# Mutations in a minibinder against acyl-CoA thioester hydrolase

A lone aspartate supplies the only acidic side chain at this site on acyl-CoA thioester hydrolase. It projects from a helix, near a strand and a loop bearing phenylalanine and proline. Every structure and binding outcome here comes from computation rather than experiment.

Target: MTDLMETLIENREMVQPNHANMLESAHGGNVMKWMDEVGAMSAMRFSGETCVTARVNQMNFERPISVGDTAYITAYVYDAGESSVRVRLVTEREDLRTREREKTTESYFVYVAIDENNDPTSVPELTVSTDEGDRLRKKALDGERD

Starting 65-residue binder: SDPMDMLLANASKQLDKMSKFSRIMMLGYLIDKAEDVIKNSKNPKKVAKYEKKKKELEEMLAKLQ

Folding the sequences together gives this model.
């Protein structure tokens, strides 16, 4: 059993010129790649298994993240099937000098835990033992549904 | 089934509902994911499959720009 609060992962990536001086698609691809990596870390911390991305839901960026800004990414596991792991991701644009943050997207990734043969493998039961954990899970379930 | 195939199918269903900016970002991400499979796979059929899918995604991205 693994508690929701144990699956919290956060990361910051500063947008560098090499991330943004490429084609616009490469800039966008970098942010989503970072989100996918943070989400996978949360899923792997939960499952103890290698996890691969199987779905990406609700991917609308409300605003860009510019060179000099930081992509602040948080992830946690809010649901699990037999081998599937559902992760809520929130990405914010952060200006480190002013400390201002603005949410840019909220998305829901599904990972599949796999064994050494790349076959789906079992994940533990998710538990939610704190009031903050309950609020986070409810927020994820409500947001996943729209 | 292959998680990458599931990812591409799921993402493709969402593209029409996304803003132009978000579509560009999603396509860039999917192209990078396909490239990772191509670089890391030793299965020639899988490589050929994802090279074709990558090219299709690149054509979609080019139409947006």
């Amino acid at each position: 059993m693994t508690d929701l609060m144990e699956t919290l992962i956060e990361n910051r990536e500063m947008v560098q010129p090499n991330h943004a001086n490429m084609l616009e698609s490469a800039h966008g691809g970098n942010v989503m790649k970072w989100m996918d990596e943070v989400g996978a870390m949360s899923a792997m911390r939960f499952s103890g298994e290698t996890c691969v991305t199987a779905r990406v839901n609700q991917m609308n960026f409300e605003r860009p993240i510019s060179v000099g800004d930081t992509a602040y990414i948080t992830a946690y596991v809010y649901d699990a099937g037999e081998s599937s792991v559902r992760v809520r991701l929130v990405t914010e644009r952060e200006d480190l000098r002013t400390r201002e943050r603005e949410k840019t997207t909220e998305s829901y990734f599904v990972y599949v835990a796999i064994d050494e043969n790349n076959d789906p493998t079992s994940v533990p039961e998710l538990t939610v033992s704190t009031d903050e954990g309950d609020r986070l899970r409810k927020k994820a379930l409500d947001g996943e549904r729209d | 089934s292959d998680p990458m195939d599931m990812l591409l199918a799921n993402a493709s269903k969402q593209l029409d509902k996304m803003s132009k900016f978000s579509r560009i970002m999603m396509l860039g991400y999917l192209i990078d994911k396909a490239e990772d499979v191509i670089k890391n796979s030793k299965n020639p059929k899988k490589v050929a499959k994802y090279e074709k899918k990558k090219k299709e995604l690149e054509e979609m991205l080019a139409k947006l720009q």

Each variant is made from the best design so far, called the parent. Mutations are always in the binder, and target residues are marked as such.

## 1. Positions 2, 9 and 57

This variant has threonine in place of Asp2, glutamate in place of Ala9 and tyrosine in place of Leu57, none of which steadily touches the target. After these mutations, the binder is predicted to roughly match the parent's affinity, and the parent stays. The replacements also lack steady contacts, although binder Asn10 loses its hydrogen bonds.

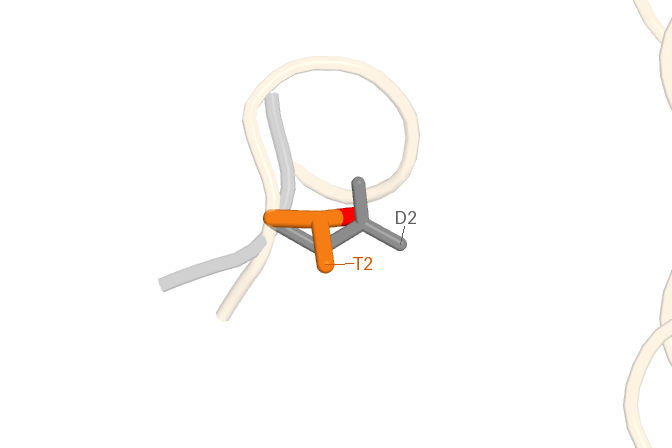
Threonine (orange) in place of Asp2 (gray), with no target residue (blue in other close-ups) near enough to draw. In every panel, a dashed line is a polar contact in that particular model; the text counts only contacts that most of the models share.

## 2. Positions 7, 33 and 61

Asparagine stands in place of Leu7, arginine in place of Lys33 and tyrosine in place of Leu61. The originals contact the target's Thr53–Val56 strand, Asp36 and Ser25, respectively. Under these mutations, predicted affinity moves sharply downward. Asn7 keeps the backbone hydrogen bond to target Ala54 but little packing, Arg33 approaches the like-charged target Lys33, and Tyr61 loses contact. Any of these may contribute.

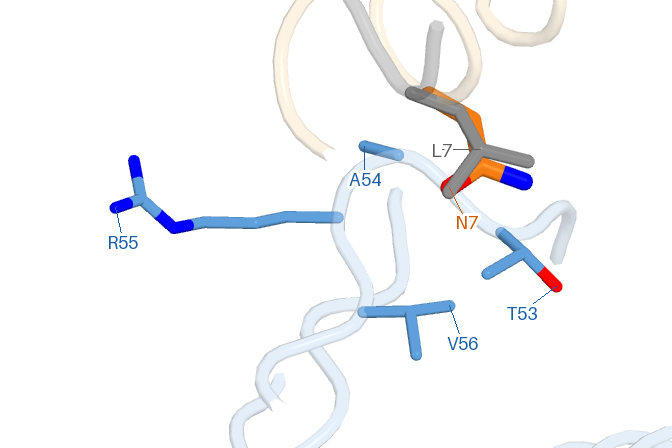
Asparagine in place of Leu7, beside target Thr53 through Val56.

## 3. Position 34

Leucine goes in place of Ala34, a second-helix residue without steady target contact. The variant gains predicted affinity and becomes the parent. Leu34 also stays off the target, while binder Met6 now meets target Ala54. The effect is presumably indirect, perhaps through packing between the binder's helices.

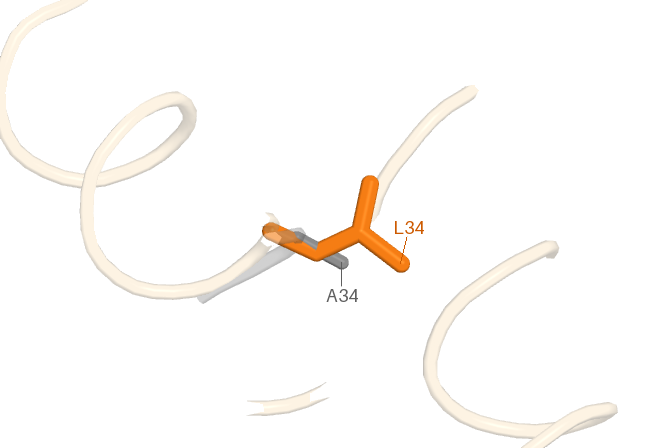
Leucine in place of Ala34, with no target residue nearby.

## 4. Positions 6, 22 and 25

This variant has phenylalanine in place of Met6, asparagine in place of Ser22 and glutamate in place of Met25. Met6 touches target Ala54, Ser22 bonds to the backbone of target Met59 and Phe61, and Met25 lies against target Gly28 and Phe61. After these mutations, the binder shows a computed gain in affinity, and all three carry forward.

Glu25 hydrogen-bonds to the backbone of target Gly28 and Gly29, just ahead of a helix, where exposed amides should suit a carboxylate. Asn22 bonds to target Asn60 and Phe61, while Phe6 only grazes target Ala54. No mutation can be credited alone.

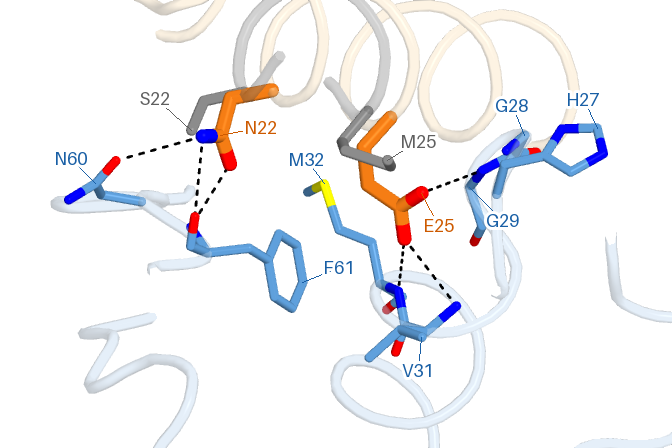
Glutamate in place of Met25 and asparagine in place of Ser22, with target Gly28, Gly29, Asn60 and Phe61.

## 5. Position 29

Phenylalanine goes in place of Tyr29, which rests against target Met32, Lys33, Asp36 and Val56 and hydrogen-bonds to the aspartate. Under this mutation, modelled affinity moves downward. The ring keeps most of its packing, so the missing bond from hydroxyl to carboxylate is the likely cause.

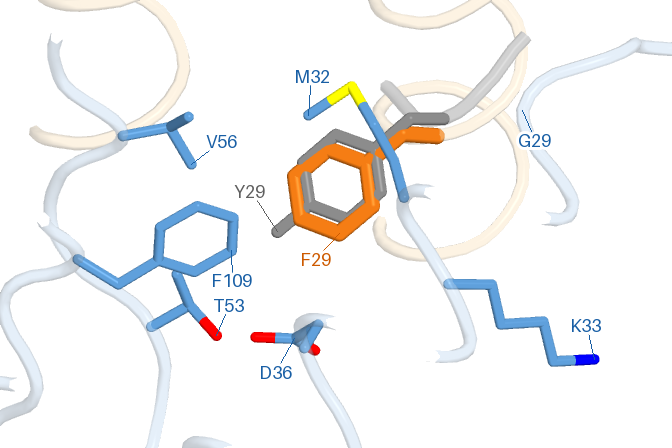
Phenylalanine in place of Tyr29, with target Met32, Asp36 and Val56.

## 6. Positions 22, 26 and 33

Leucine stands in place of Asn22, tyrosine in place of Met26 and histidine in place of Lys33. Asn22 bonds to the target loop, Met26 nestles among target Met32, Val56 and Met59, and Lys33 pairs with target Asp36. The variant loses much of its predicted affinity. Leu22 forfeits the hydrogen bonds, Tyr26 misses target Met59, and His33 forms no salt bridge. Unsatisfied polar groups and a poorly fitting ring may both matter.

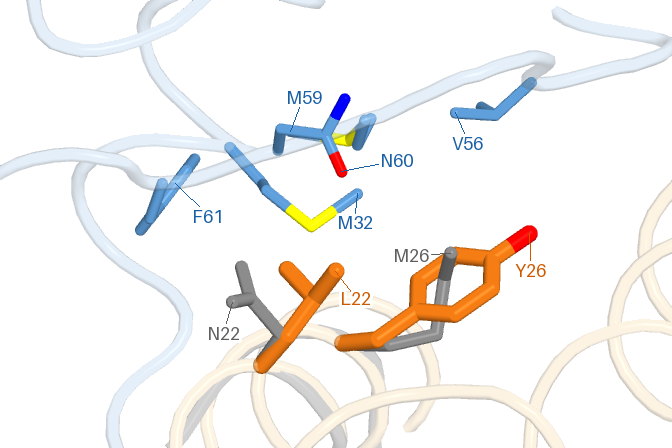
Leucine in place of Asn22 and tyrosine in place of Met26, with target Met32, Met59 and Phe61.

## 7. Positions 22, 25 and 28

This variant has arginine in place of Asn22, phenylalanine in place of Glu25 and serine in place of Gly28. The first two originals bond to target backbone, and the glycine skims target Gly28 and Gly29. After these mutations, a large loss in affinity is expected. Arg22 bonds to the backbone of target Met59 instead, and Ser28 makes only glancing contact. Phe25 offers packing without hydrogen bonds, probably a poor trade beside exposed amides.

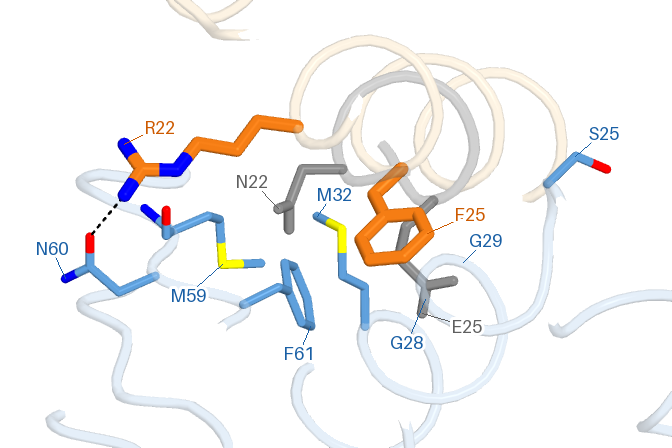
Phenylalanine in place of Glu25 and arginine in place of Asn22, with target Gly28, Met59 and Phe61.

## 8. Positions 22, 25, 29 and 33

Serine goes in place of Asn22, aspartate in place of Glu25, isoleucine in place of Tyr29 and arginine in place of Lys33. The originals make the second helix's polar links to the target loops and target Asp36. Under these mutations, computed affinity falls steeply. The binder adopts another pose, against target Asn11, Met41 and Met44, suggesting that too many anchors change together.

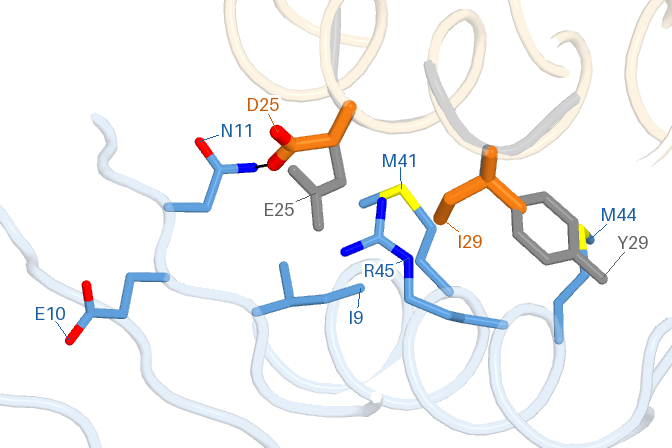
Isoleucine in place of Tyr29 and aspartate in place of Glu25, with the parent overlaid on the new pose near target Asn11, Met41 and Met44.

## 9. Positions 10, 25, 26 and 29

Glutamine stands in place of Asn10, methionine in place of Glu25, isoleucine in place of Met26 and tryptophan in place of Tyr29. Asn10 bonds to target Val56 and Asn57, while the others engage the target helix and the glycines preceding it. The variant loses predicted affinity heavily. All four replacements still pack, with Trp29 reaching target Phe109, but the hydrogen bonds from positions 10, 25 and 29 vanish. Bulk apparently cannot compensate.

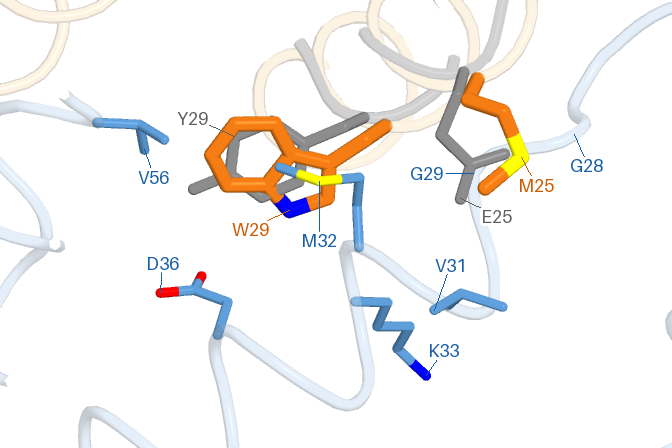
Tryptophan in place of Tyr29 and methionine in place of Glu25, with target Gly28, Met32 and Asp36.

## 10. Positions 25, 32 and 33

Leucine goes in place of each of Glu25, Asp32 and Lys33, which respectively bond to the target glycines, brush target Lys33 and pair with target Asp36. After these mutations, the binder shows a large modelled loss in affinity. Leu25 and Leu32 both find packing, and binder Asp36 now pairs with target Lys33. The original polar links disappear, which probably outweighs those additions.

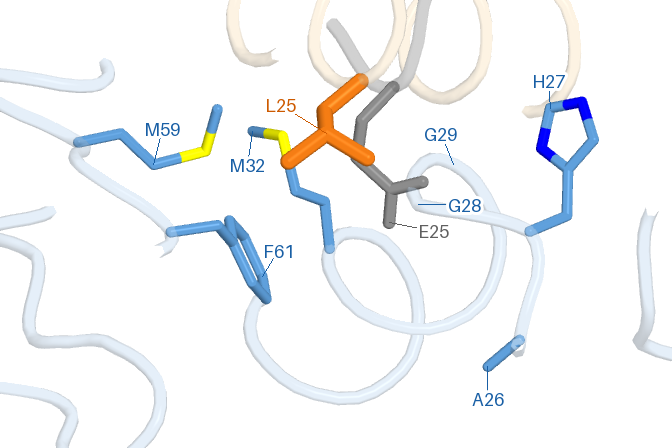
Leucine in place of Glu25, with target Gly28, Met59 and Phe61.

## 11. Positions 6, 21, 22 and 35

This variant has methionine in place of Phe6, tyrosine in place of Phe21, serine in place of Asn22 and glutamine in place of Glu35. Phe6 grazes target Ala54, Phe21 lies on target Phe61 and Pro64, Asn22 bonds to the same loop, and Glu35 has no steady partner. Under these mutations, predicted affinity moves upward, making this the parent.

Tyr21 keeps the ring's packing and adds a hydrogen bond to the backbone of target Ile65. Ser22 preserves the loop bonds, Met6 settles against target Ala54, and Gln35 remains free. Binder Ser19 also gains a backbone bond to target Asn60. A closer fit along this loop may explain the gain, though the contributions are not separated.

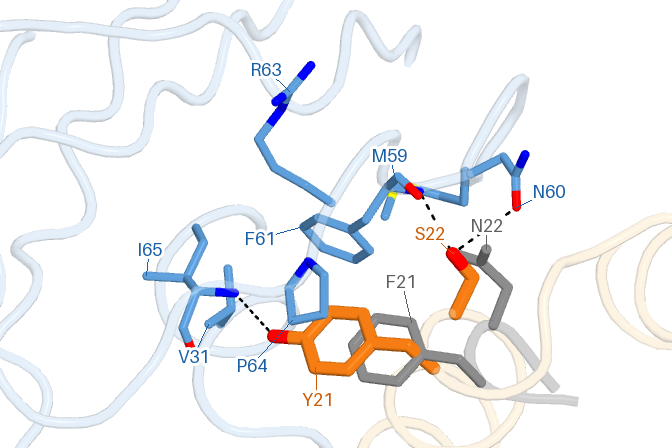
Tyrosine in place of Phe21 and serine in place of Asn22, with target Asn60, Phe61, Pro64 and Ile65.

## 12. Positions 19, 23 and 25

Proline stands in place of Ser19, lysine in place of Arg23 and methionine in place of Glu25. Ser19 bonds to target Asn60, Arg23 has no steady contact, and Glu25 now bonds to the backbone of target Gly29 through Met32. The variant loses computed affinity. Met25 only packs, Pro19 has no hydrogen-bond donor, and Lys23 stays free. Binder Tyr21 and Ser22 also lose their bonds to target Ile65 and Asn60, so a weakened polar network is the likely cost.

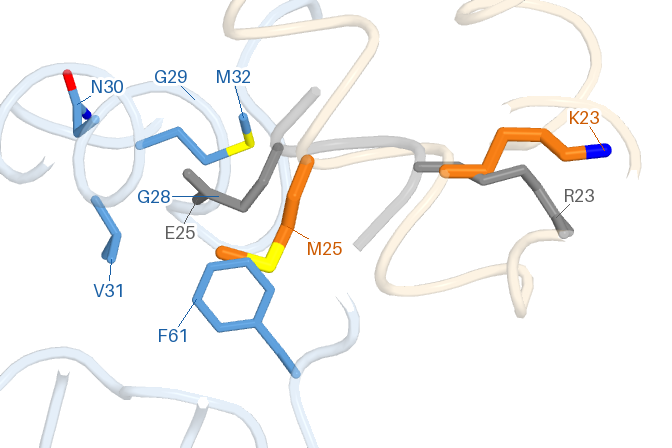
Methionine in place of Glu25 and lysine in place of Arg23, with target Gly28 through Met32.

## 13. Positions 6, 21, 33 and 65

Arginine goes in place of Met6, lysine in place of Tyr21, threonine in place of Lys33 and methionine in place of Gln65. The originals touch target Ala54, the Phe61 loop, Asp36 and, faintly, Ala26. After these mutations, the binder is expected to show a large loss in affinity. No reliable pose emerges, so contacts cannot explain the result, although charges at two nonpolar contact points are plausible liabilities.

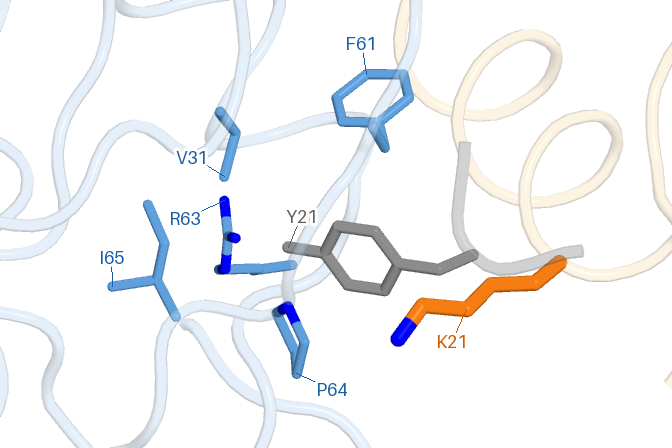
Lysine in place of Tyr21, with target Phe61, Pro64 and Ile65.

## 14. Positions 7, 22 and 61

This variant has isoleucine in place of Leu7, asparagine in place of Ser22 and proline in place of Leu61. The originals meet the target's Ala54–Val56 strand, Phe61 loop and His27, respectively. Under these mutations, modelled affinity drops sharply. Ile7 touches only target Thr53 and Ala54 and loses its backbone bond, while Pro61 loses contact and may distort the third helix. Asn22, still bonded to target Phe61 and present in an earlier parent, seems a less likely cause.

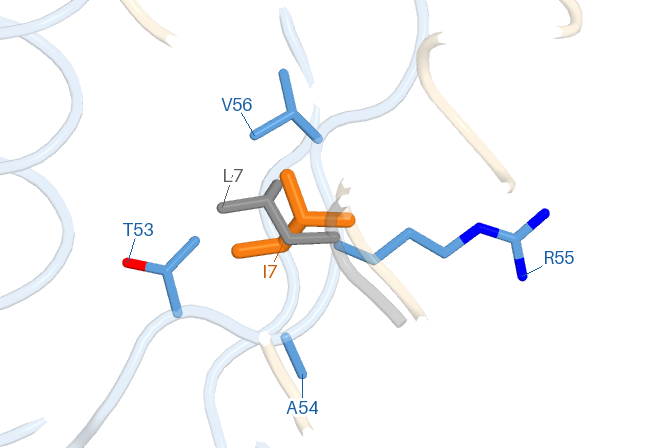
Isoleucine in place of Leu7, beside target Thr53 through Val56.

## 15. Positions 7, 10, 29 and 33

Tyrosine stands in place of Leu7, tryptophan in place of Asn10, glutamine in place of Tyr29 and histidine in place of Lys33. The first two originals grip the target strand, and the others engage target Asp36. The variant loses a great deal of predicted affinity. Its placement is too uncertain to assign contacts, but large rings may crowd the strand.

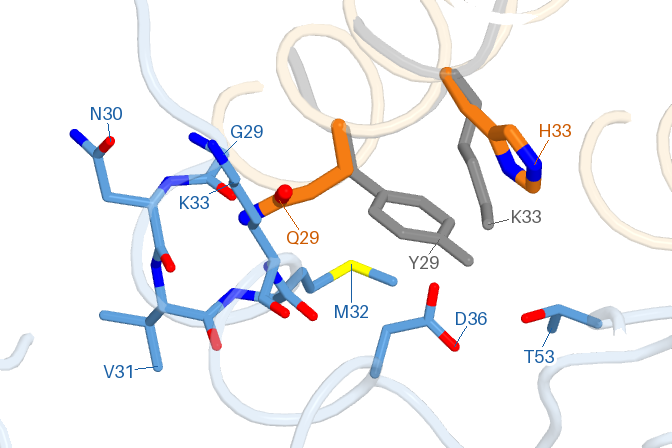
Glutamine in place of Tyr29 and histidine in place of Lys33, overlaid on the parent's pose near target Met32 and Asp36.

## 16. Position 33

Arginine goes in place of Lys33, the salt-bridge partner of target Asp36. After this mutation, computed affinity is about level with that of the parent, which is retained. Arg33 merely brushes target Asp36 and Thr53, suggesting that the bridge is dispensable, at least while a positive charge remains.

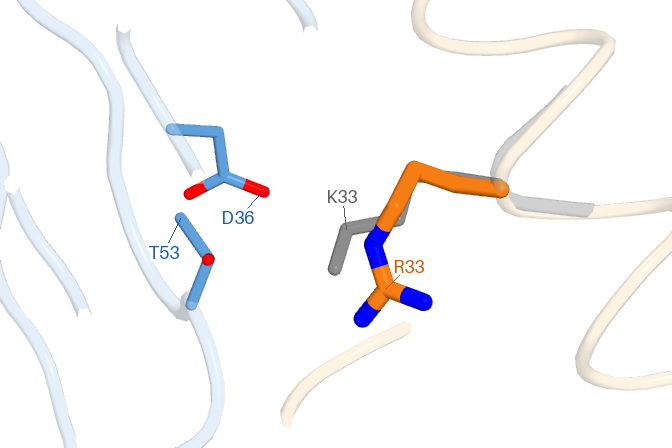
Arginine in place of Lys33, with target Asp36 and Thr53.

## 17. Position 14

Arginine stands in place of Gln14, which hydrogen-bonds from the first helix to the backbone of target Val56 and Gln58. Under this mutation, predicted affinity moves downward. Arg14 lies along target Asn57 and Gln58, bonding to the former's backbone instead. Glutamine's amide both donates and accepts hydrogen bonds, which probably suits this strand better.

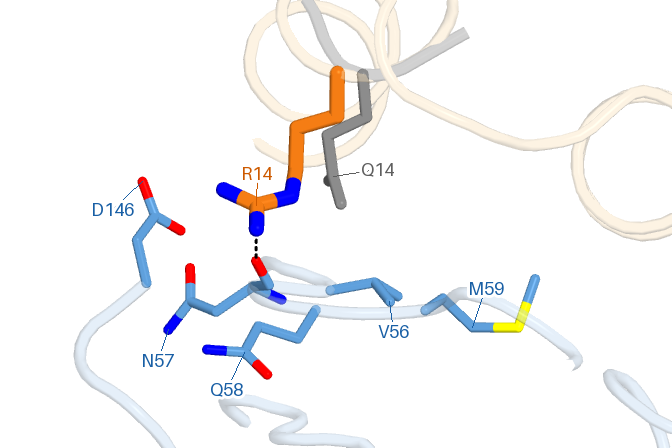
Arginine in place of Gln14, with target Val56, Asn57 and Gln58.

## 18. Positions 10, 21, 25 and 32

This variant has leucine in place of Asn10, proline in place of Tyr21, aspartate in place of Glu25 and glutamate in place of Asp32. The originals hydrogen-bond to the target's strand, Ile65, helix start and His27, respectively. The variant loses much of its modelled affinity. With no dependable pose, the cause is uncertain, though several anchors are plausibly disrupted at once.

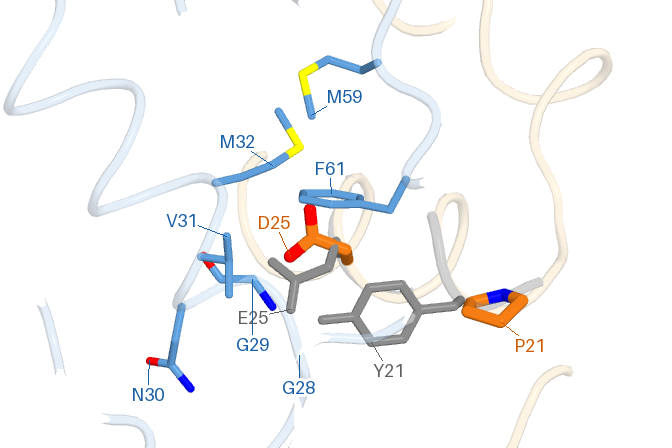
Aspartate in place of Glu25 and proline in place of Tyr21, overlaid on the parent's pose near target Gly28 through Met32 and Phe61.

## What the target wants

Variant 11 is the best design, with predicted binding far better than at the start. It carries tyrosine in place of Phe21, glutamate in place of Met25, leucine in place of Ala34 and glutamine in place of Glu35.

Final binder: SDPMDMLLANASKQLDKMSKYSRIEMLGYLIDKLQDVIKNSKNPKKVAKYEKKKKELEEMLAKLQ

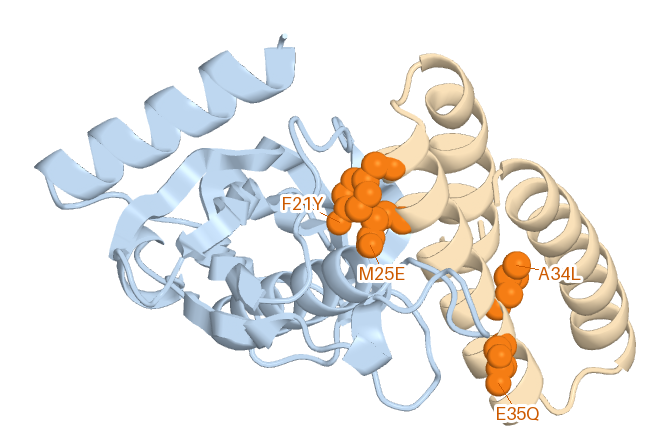
The final complex, with the target pale blue, the binder pale orange and side chains that differ from the start as orange spheres.

The predictions favor hydrogen bonds, especially to target backbone, supported by nonpolar packing. Along the target strand, they favor leucine at binder position 7 and amides at 10 and 14. At the target's Phe61 loop, they favor tyrosine at 21 and a small polar residue at 22. At the target helix, they favor glutamate at 25 to cap its start, flexible methionine at 26 and tyrosine at 29 to bond with target Asp36. Leucine at 34 appears to help indirectly, and 33 accepts lysine or arginine.

Only positions 14, 29, 33 and 34 are tested singly, so the other preferences are less certain. The predictions argue against trading polar anchors for hydrophobic bulk, putting charges at 6 and 21, and introducing proline at contact positions.